Tuning a nanobody against a Rhodothermales PqqD family protein

The starting design is a nanobody whose three binding loops, CDR1 to CDR3, rest against a largely helical face of a PqqD family protein from Rhodothermales. All structures and changes in binding described here are computed predictions rather than experimental observations.

Target: MPTTLPPDTPLRRSDRAMHADVNGTAVMLDVEGGQYYGLNEVGTHIWGLLDAPATPAEIAADLPRHFAVEPAEAEAATWAFLADLLDRGMIEPA

Starting nanobody: QVQLQESGGGLVQPGGSLRLSCAASGSIVSYYPMGWYRQAPGKQRELVAAITAVGRTNYADSVKGRFTISRDNAKNTVYLQMNSLKPEDTAVYYCTASNGLLNIQYWGQGTQVTVSS

Structure prediction before any mutation:
Amino acid sequence: MPTTLPPDTPLRRSDRAMHADVNGTAVMLDVEGGQYYGLNEVGTHIWGLLDAPATPAEIAADLPRHFAVEPAEAEAATWAFLADLLDRGMIEPA
Amino acid sequence: QVQLQESGGGLVQPGGSLRLSCAASGSIVSYYPMGWYRQAPGKQRELVAAITAVGRTNYADSVKGRFTISRDNAKNTVYLQMNSLKPEDTAVYYCTASNGLLNIQYWGQGTQVTVSS
Repeated sequence: MPTTLPPDTPLRRSDRAMHADVNGTAVMLDVEGGQYYGLNEVGTHIWGLLDAPATPAEIAADLPRHFAVEPAEAEAATWAFLADLLDRGMIEPA
Repeated sequence: QVQLQESGGGLVQPGGSLRLSCAASGSIVSYYPMGWYRQAPGKQRELVAAITAVGRTNYADSVKGRFTISRDNAKNTVYLQMNSLKPEDTAVYYCTASNGLLNIQYWGQGTQVTVSS
């Protein structure tokens, strides 16, 4: 487990994050930094799960229910995604 | 942020071998798919080899059987073992790590490989 992303710590969307739905996928905007982030289908799904606080473990466990992905690959993708969002201030501990 | 630093490039004779290393920084870089691209002068950058966070590998047809990608997650390092080198393998080799869910790609600065008599 990575030392900077505990599996059971709930995460929430940051107040500085906005998003818009563009043809079924999300585009995120950092309203203070002026940066765009285009999410693919899986990223859009995870962002939707964060409409309410969720833990990294809960998110990783949800992905195989919706996508053809092995659990280990889902875990790795989830951690990479959430770590990048944390580093960019788009999500935060709840 | 992920930062990538390649090493191990150099000049080698045809038929020789080199091992490239890519040291990655960041506390959770072990969760990123990683790989190697190369770019020869006047050509587009092309995929050479990739390895997923769980160790699954993929190779360009031109290097299959000669090149091997591996990763050591304890050291946050990806390797490219290049055997039976040919002059057409001459290029700058770039390490990459990706987050496809956010459409982000991280790149190293590149290391030169030259295969020549």

Numbering is sequential along each chain, not by an antibody scheme. CDR1 lies against the target's N-terminus and the helix bearing A80 and D84, while CDR2 meets that helix near E73. CDR3 runs along the target's G38 to N40 and sets two leucines around its F81.

What does N99->F in CDR3 do? Predicted binding is greatly reduced, and the starting design stays. The asparagine hydrogen-bonds to the target's D84 and A80 backbone. Phenylalanine can make neither bond, which may be why the model no longer places the nanobody reliably.

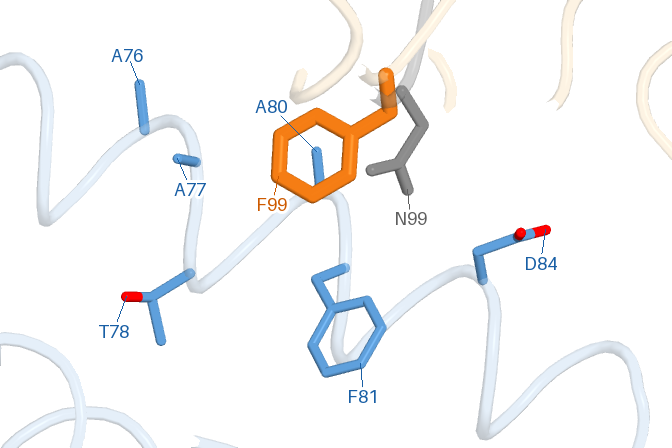
N99->F beside the target's A80, F81 and D84, with the old side chain gray, the new one orange and target residues blue. Each close-up shows one of several predicted models, with close polar atoms joined by dashes; the text follows the consensus of the predictions, so the two can differ.

How does its neighbor respond to G100->P? The modelled interface improves, making this the best design so far. Proline keeps glycine's backbone hydrogen bond to the target's N40 and adds contact with A77 and A80. The binder's N103 also gains a backbone bond to the target's G38. Proline's ring plausibly stiffens the loop while covering two small nonpolar residues.

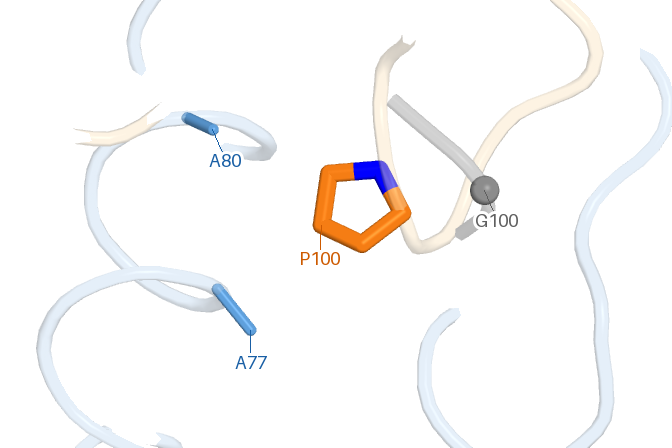
G100->P with the target's A77 and A80.

What follows from V54->L in CDR2? Predicted binding is essentially unchanged, so valine stays. Both side chains lie against the target's A72 and E73, and leucine's extra carbon finds no new partner.

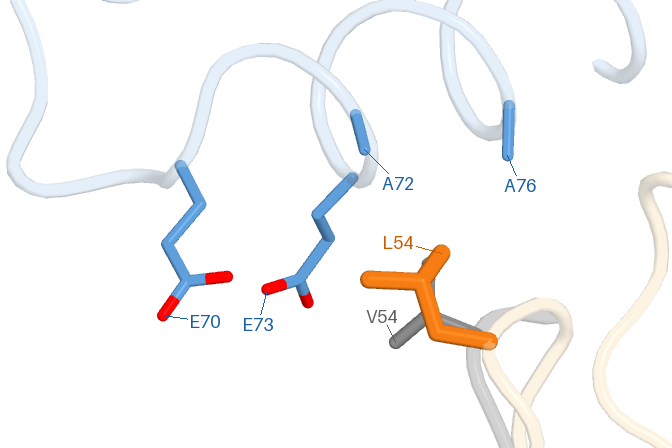
V54->L with the target's E70, A72, E73 and A76.

And R56->K in the same loop? It is predicted to be tolerated without any gain, and arginine remains. Lysine is also positively charged and preserves the salt bridge to the target's E73.

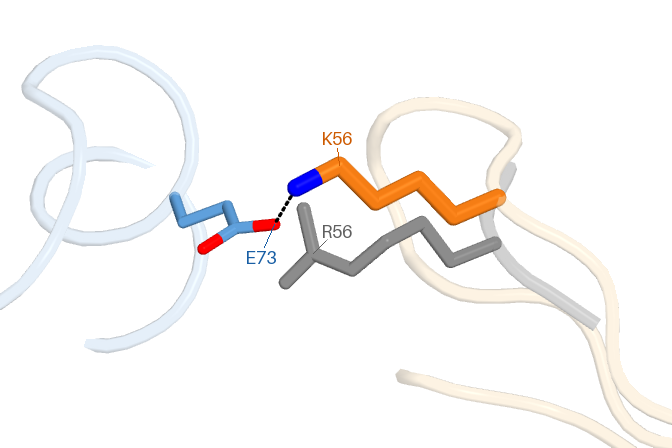
R56->K with the target's E73.

How does Y31->W in CDR1 fare? The modelled interaction gets stronger, and tryptophan is carried forward. Tyrosine touches the target's A76, W79 and A80, whereas tryptophan touches W79, A80 and A83. The broader ring probably covers this nonpolar stretch of helix more effectively.

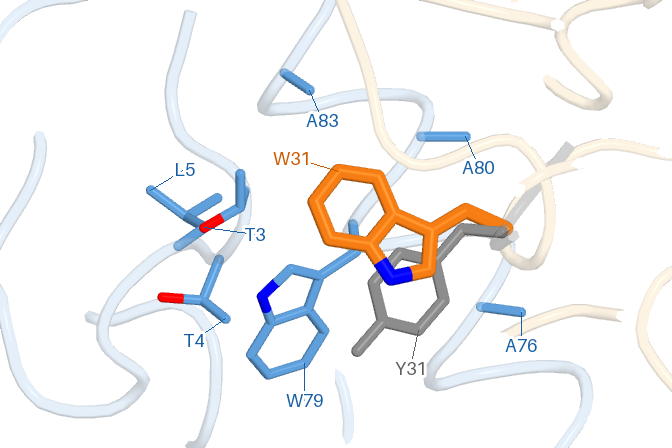
Y31->W with target residues including A76, W79, A80 and A83.

What is the effect of Y106->E at the end of CDR3? The design ranks far worse and is set aside. Tyrosine leans on the target's D84 and hydrogen-bonds to both D84 and R88. Glutamate might pair with R88, but it removes the ring and brings negative charge near D84, and no dependable binding arrangement emerges.

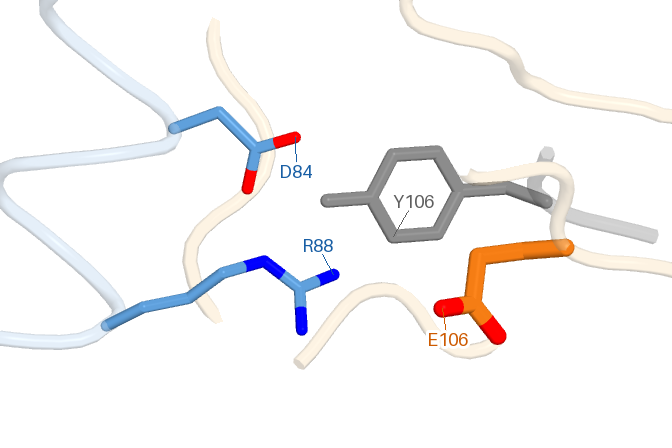
Y106->E with the target's D84 and R88.

What about Y106->D? This too is predicted to be severely damaging, with the nanobody's placement uncertain, so tyrosine stays. Aspartate has the same charge and less reach. Both results suggest that an acid cannot replace a ring whose hydroxyl can both donate and accept hydrogen bonds.

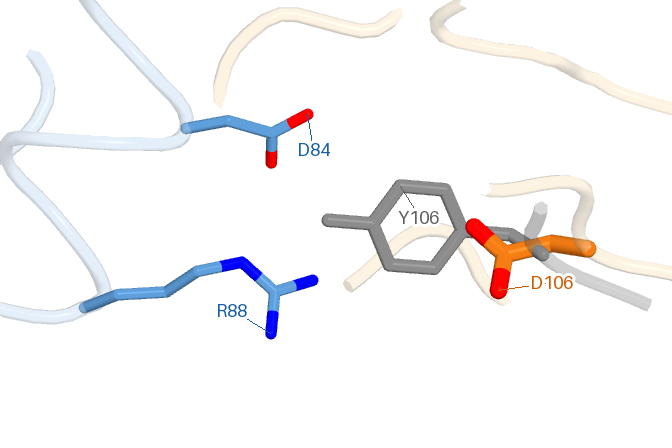
Y106->D with the target's D84 and R88.

How does W31->Y/L101->I, spanning CDR1 and CDR3, compare with the best design so far? The modelled interface deteriorates sharply, and neither substitution is kept. W31 had met the target's W79, A80 and A83, and L101 its V42, G43, A77 and F81, but now the complex cannot be modelled with confidence. An earlier design with Y31 differs only in having L101 and docks well, which points to isoleucine. Its branch next to the backbone may fit this site poorly.

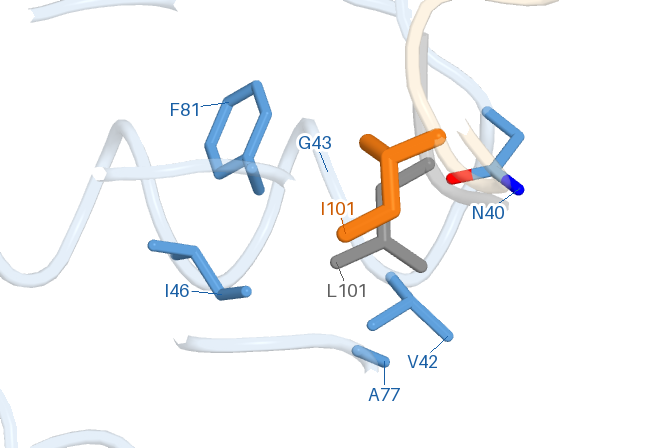
L101->I with target residues including V42, G43, A77 and F81.

What happens with Y32->F in CDR1? Predicted binding is much reduced, and tyrosine is retained. Its ring touches the target's A80 and D84, and its hydroxyl bonds to D84. Removing only that hydroxyl leaves no convincing docked position, suggesting that the bond matters greatly.

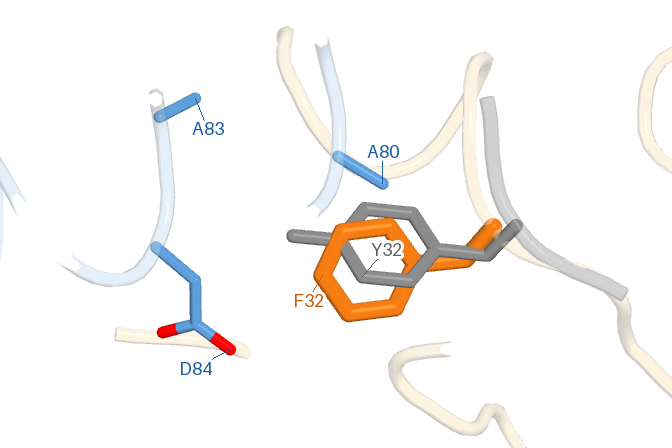
Y32->F with the target's A80, A83 and D84.

Where does L102->F in CDR3 lead? It ranks far worse and is discarded. Leucine nestles among the target's L39, F81 and L85. Phenylalanine is also hydrophobic, but its larger, flat ring may not fit there, and the model fails to settle on a complex.

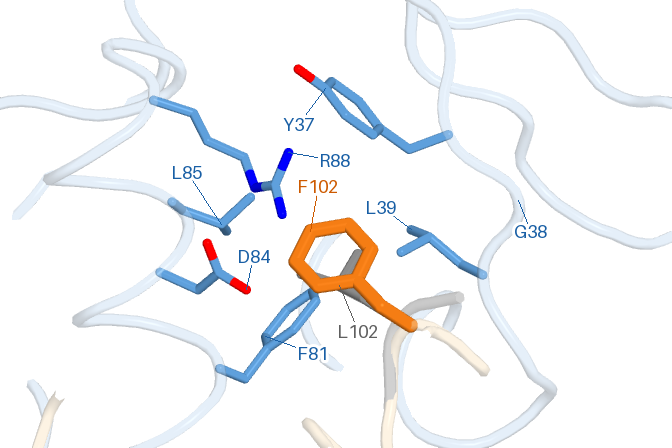
L102->F with target residues including L39, F81 and L85.

What does R56->H do in CDR2? The modelled interaction gets much weaker, so arginine stays. In the best design so far, it forms salt bridges with the target's E70 and E73, while the shorter, mostly neutral histidine makes no lasting contact. The binder's W31 and Y106 also lose contact with the target's A83 and D84, respectively. The contacts do not reveal which change accounts for the drop.

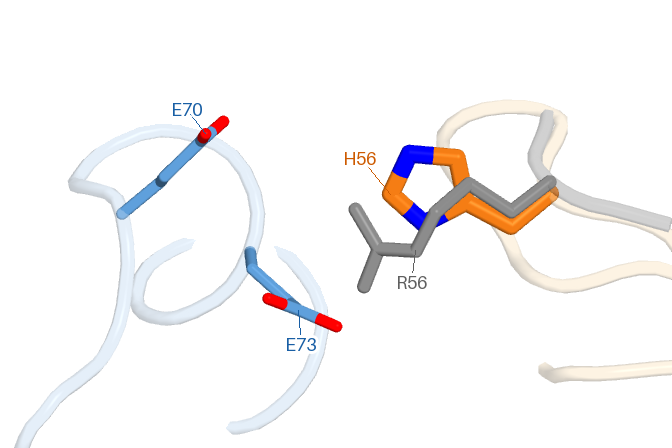
R56->H with the target's E70 and E73.

How does the CDR3 pair L102->F/N103->L perform? It is predicted to be highly damaging and is dropped. L102 had occupied its hydrophobic site, and N103 had touched the target's Y37 and hydrogen-bonded to the G38 backbone. No trustworthy placement remains. Since L102->F alone does the same, the effect of N103->L cannot be read.

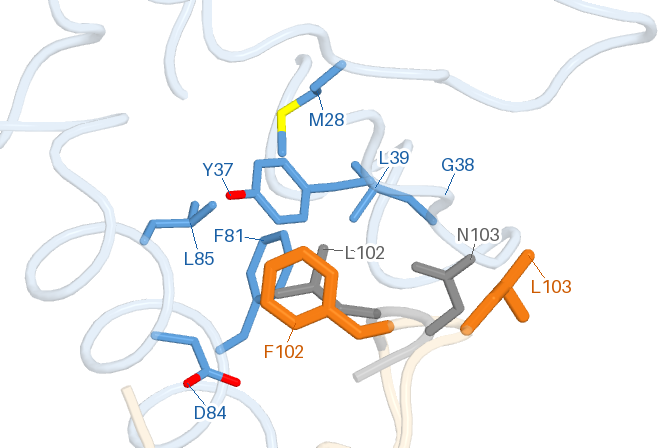
L102->F/N103->L with target residues including Y37, G38, L39 and F81.

What comes of L101->S in CDR3? Predicted binding falls steeply, and leucine is kept. Serine preserves the backbone bond to the target's N40 and still touches F81, but loses V42, G43 and A77. A small polar side chain probably leaves this site underfilled. Together with isoleucine, it suggests that both bulk and shape count.

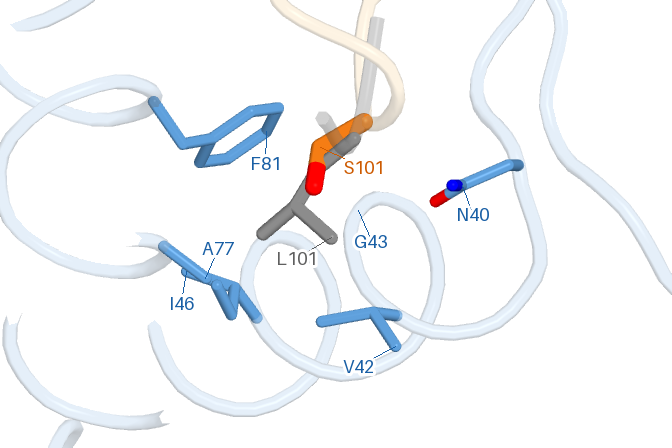
L101->S with target residues including N40, V42, G43, A77 and F81.

What does the model make of N99->G in CDR3? The design ranks far worse and is not adopted. Glycine has no side chain to bond with the target's D84 and A80 backbone, and the docking becomes unreliable. As large and tiny replacements both fare badly, the lost hydrogen bonds are a likelier shared cause than crowding.

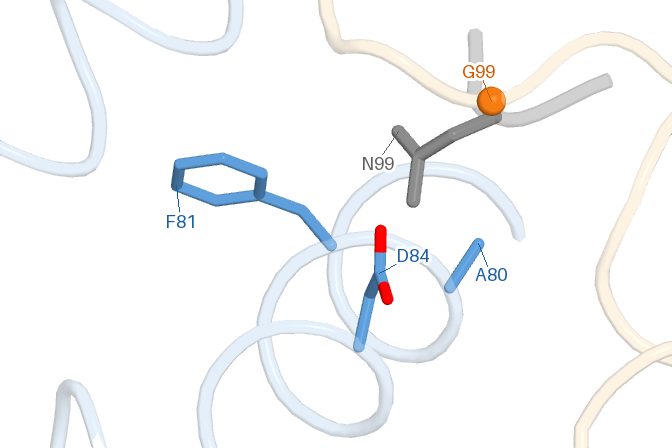
N99->G with the target's A80, F81 and D84.

How does I28->N in CDR1 turn out? Predicted binding is improved, giving a new best design so far. Isoleucine only grazes the target's T3, and asparagine has no consistent partner, so the contacts do not explain the gain. A polar residue may simply suit this edge of the interface.

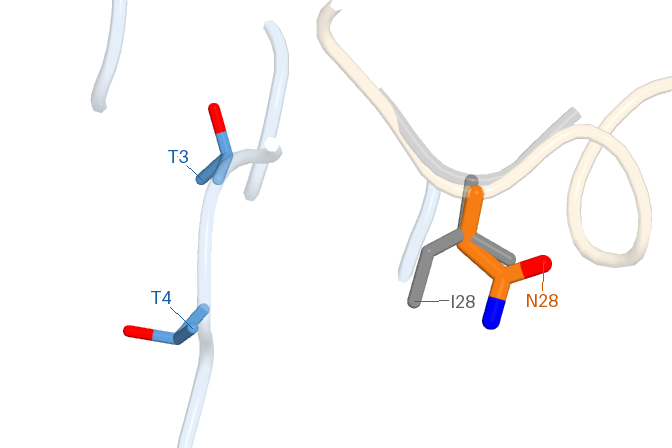
I28->N with the target's T3 and T4.

What results from S27->V/R56->S, in CDR1 and CDR2? The pair is predicted to be advantageous, and both are carried forward. Serine 27 only brushes the target's P2, T3 and A83, whereas valine rests against M1, a nonpolar partner. The binder's N28 now touches and hydrogen-bonds to the target's T3, and Y32 gains a bond to its A80 backbone. S56 gives up the salt bridges to the target's E70 and E73. Neither substitution can be credited alone, but those bridges appear dispensable here, so their loss may not fully explain the histidine result.

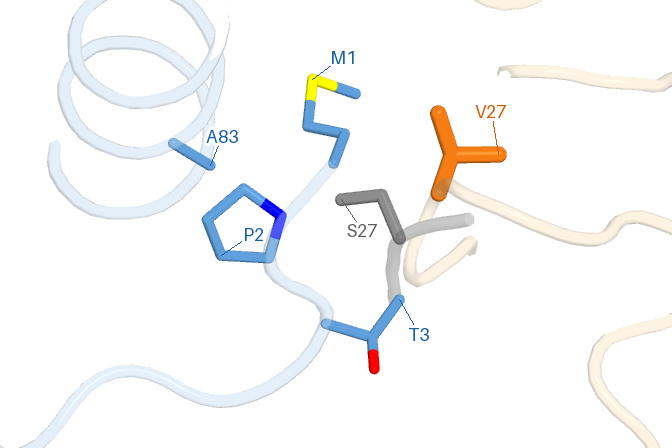
S27->V with the target's M1, P2, T3 and A83.

What does V27->S/N28->F do to CDR1? The modelled interface deteriorates badly, and both are rejected. V27 had touched the target's M1 and N28 had bonded to its T3 backbone, but the nanobody now has no well-defined position. The ring may crowd the target's N-terminus, though the two effects cannot be separated.

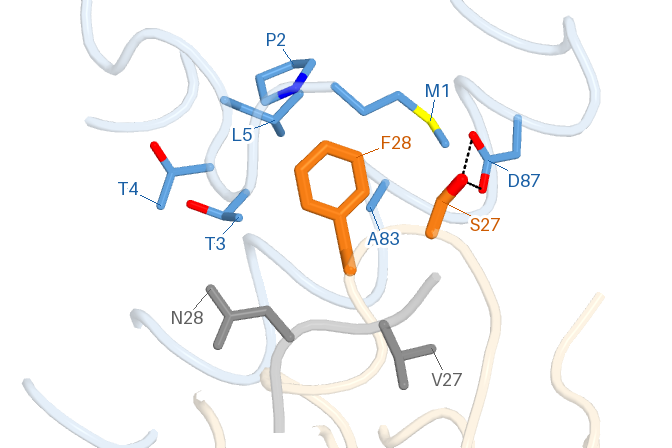
V27->S/N28->F with target residues including M1, P2, T3 and T4.

The best design overall carries S27->V/I28->N/Y31->W/R56->S/G100->P. It ranks far better than the start, with a confidently predicted interface.

Final nanobody: QVQLQESGGGLVQPGGSLRLSCAASGVNVSWYPMGWYRQAPGKQRELVAAITAVGSTNYADSVKGRFTISRDNAKNTVYLQMNSLKPEDTAVYYCTASNPLLNIQYWGQGTQVTVSS

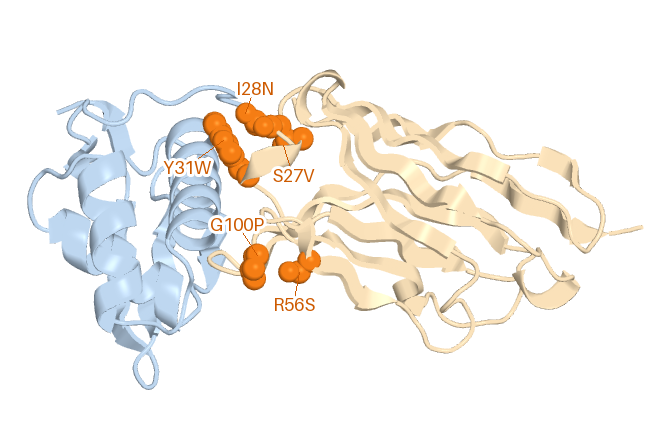
The final complex, with the target pale blue, the nanobody pale orange and side chains that differ from the start as orange spheres.

The predictions favor a binder that surrounds the target's D84 with neutral hydrogen-bonding side chains, here Y32, N99 and Y106, the last also reaching R88. They favor leucines at binder positions 101 and 102 around the target's F81, with proline at 100 and a backbone bond to the target's N40. Tryptophan at 31 suits the target's W79, A80 and A83, while V27 and N28 together suit its N-terminus. CDR2 looks more flexible in its demands, accepting valine or leucine at 54 and arginine, lysine or, alongside V27, serine at 56, though not histidine. The predictions argue against removing the hydrogen-bonding groups at 32 and 99, placing an acid at 106, shrinking or rebranching L101, enlarging L102 to phenylalanine, and pairing S27 with F28.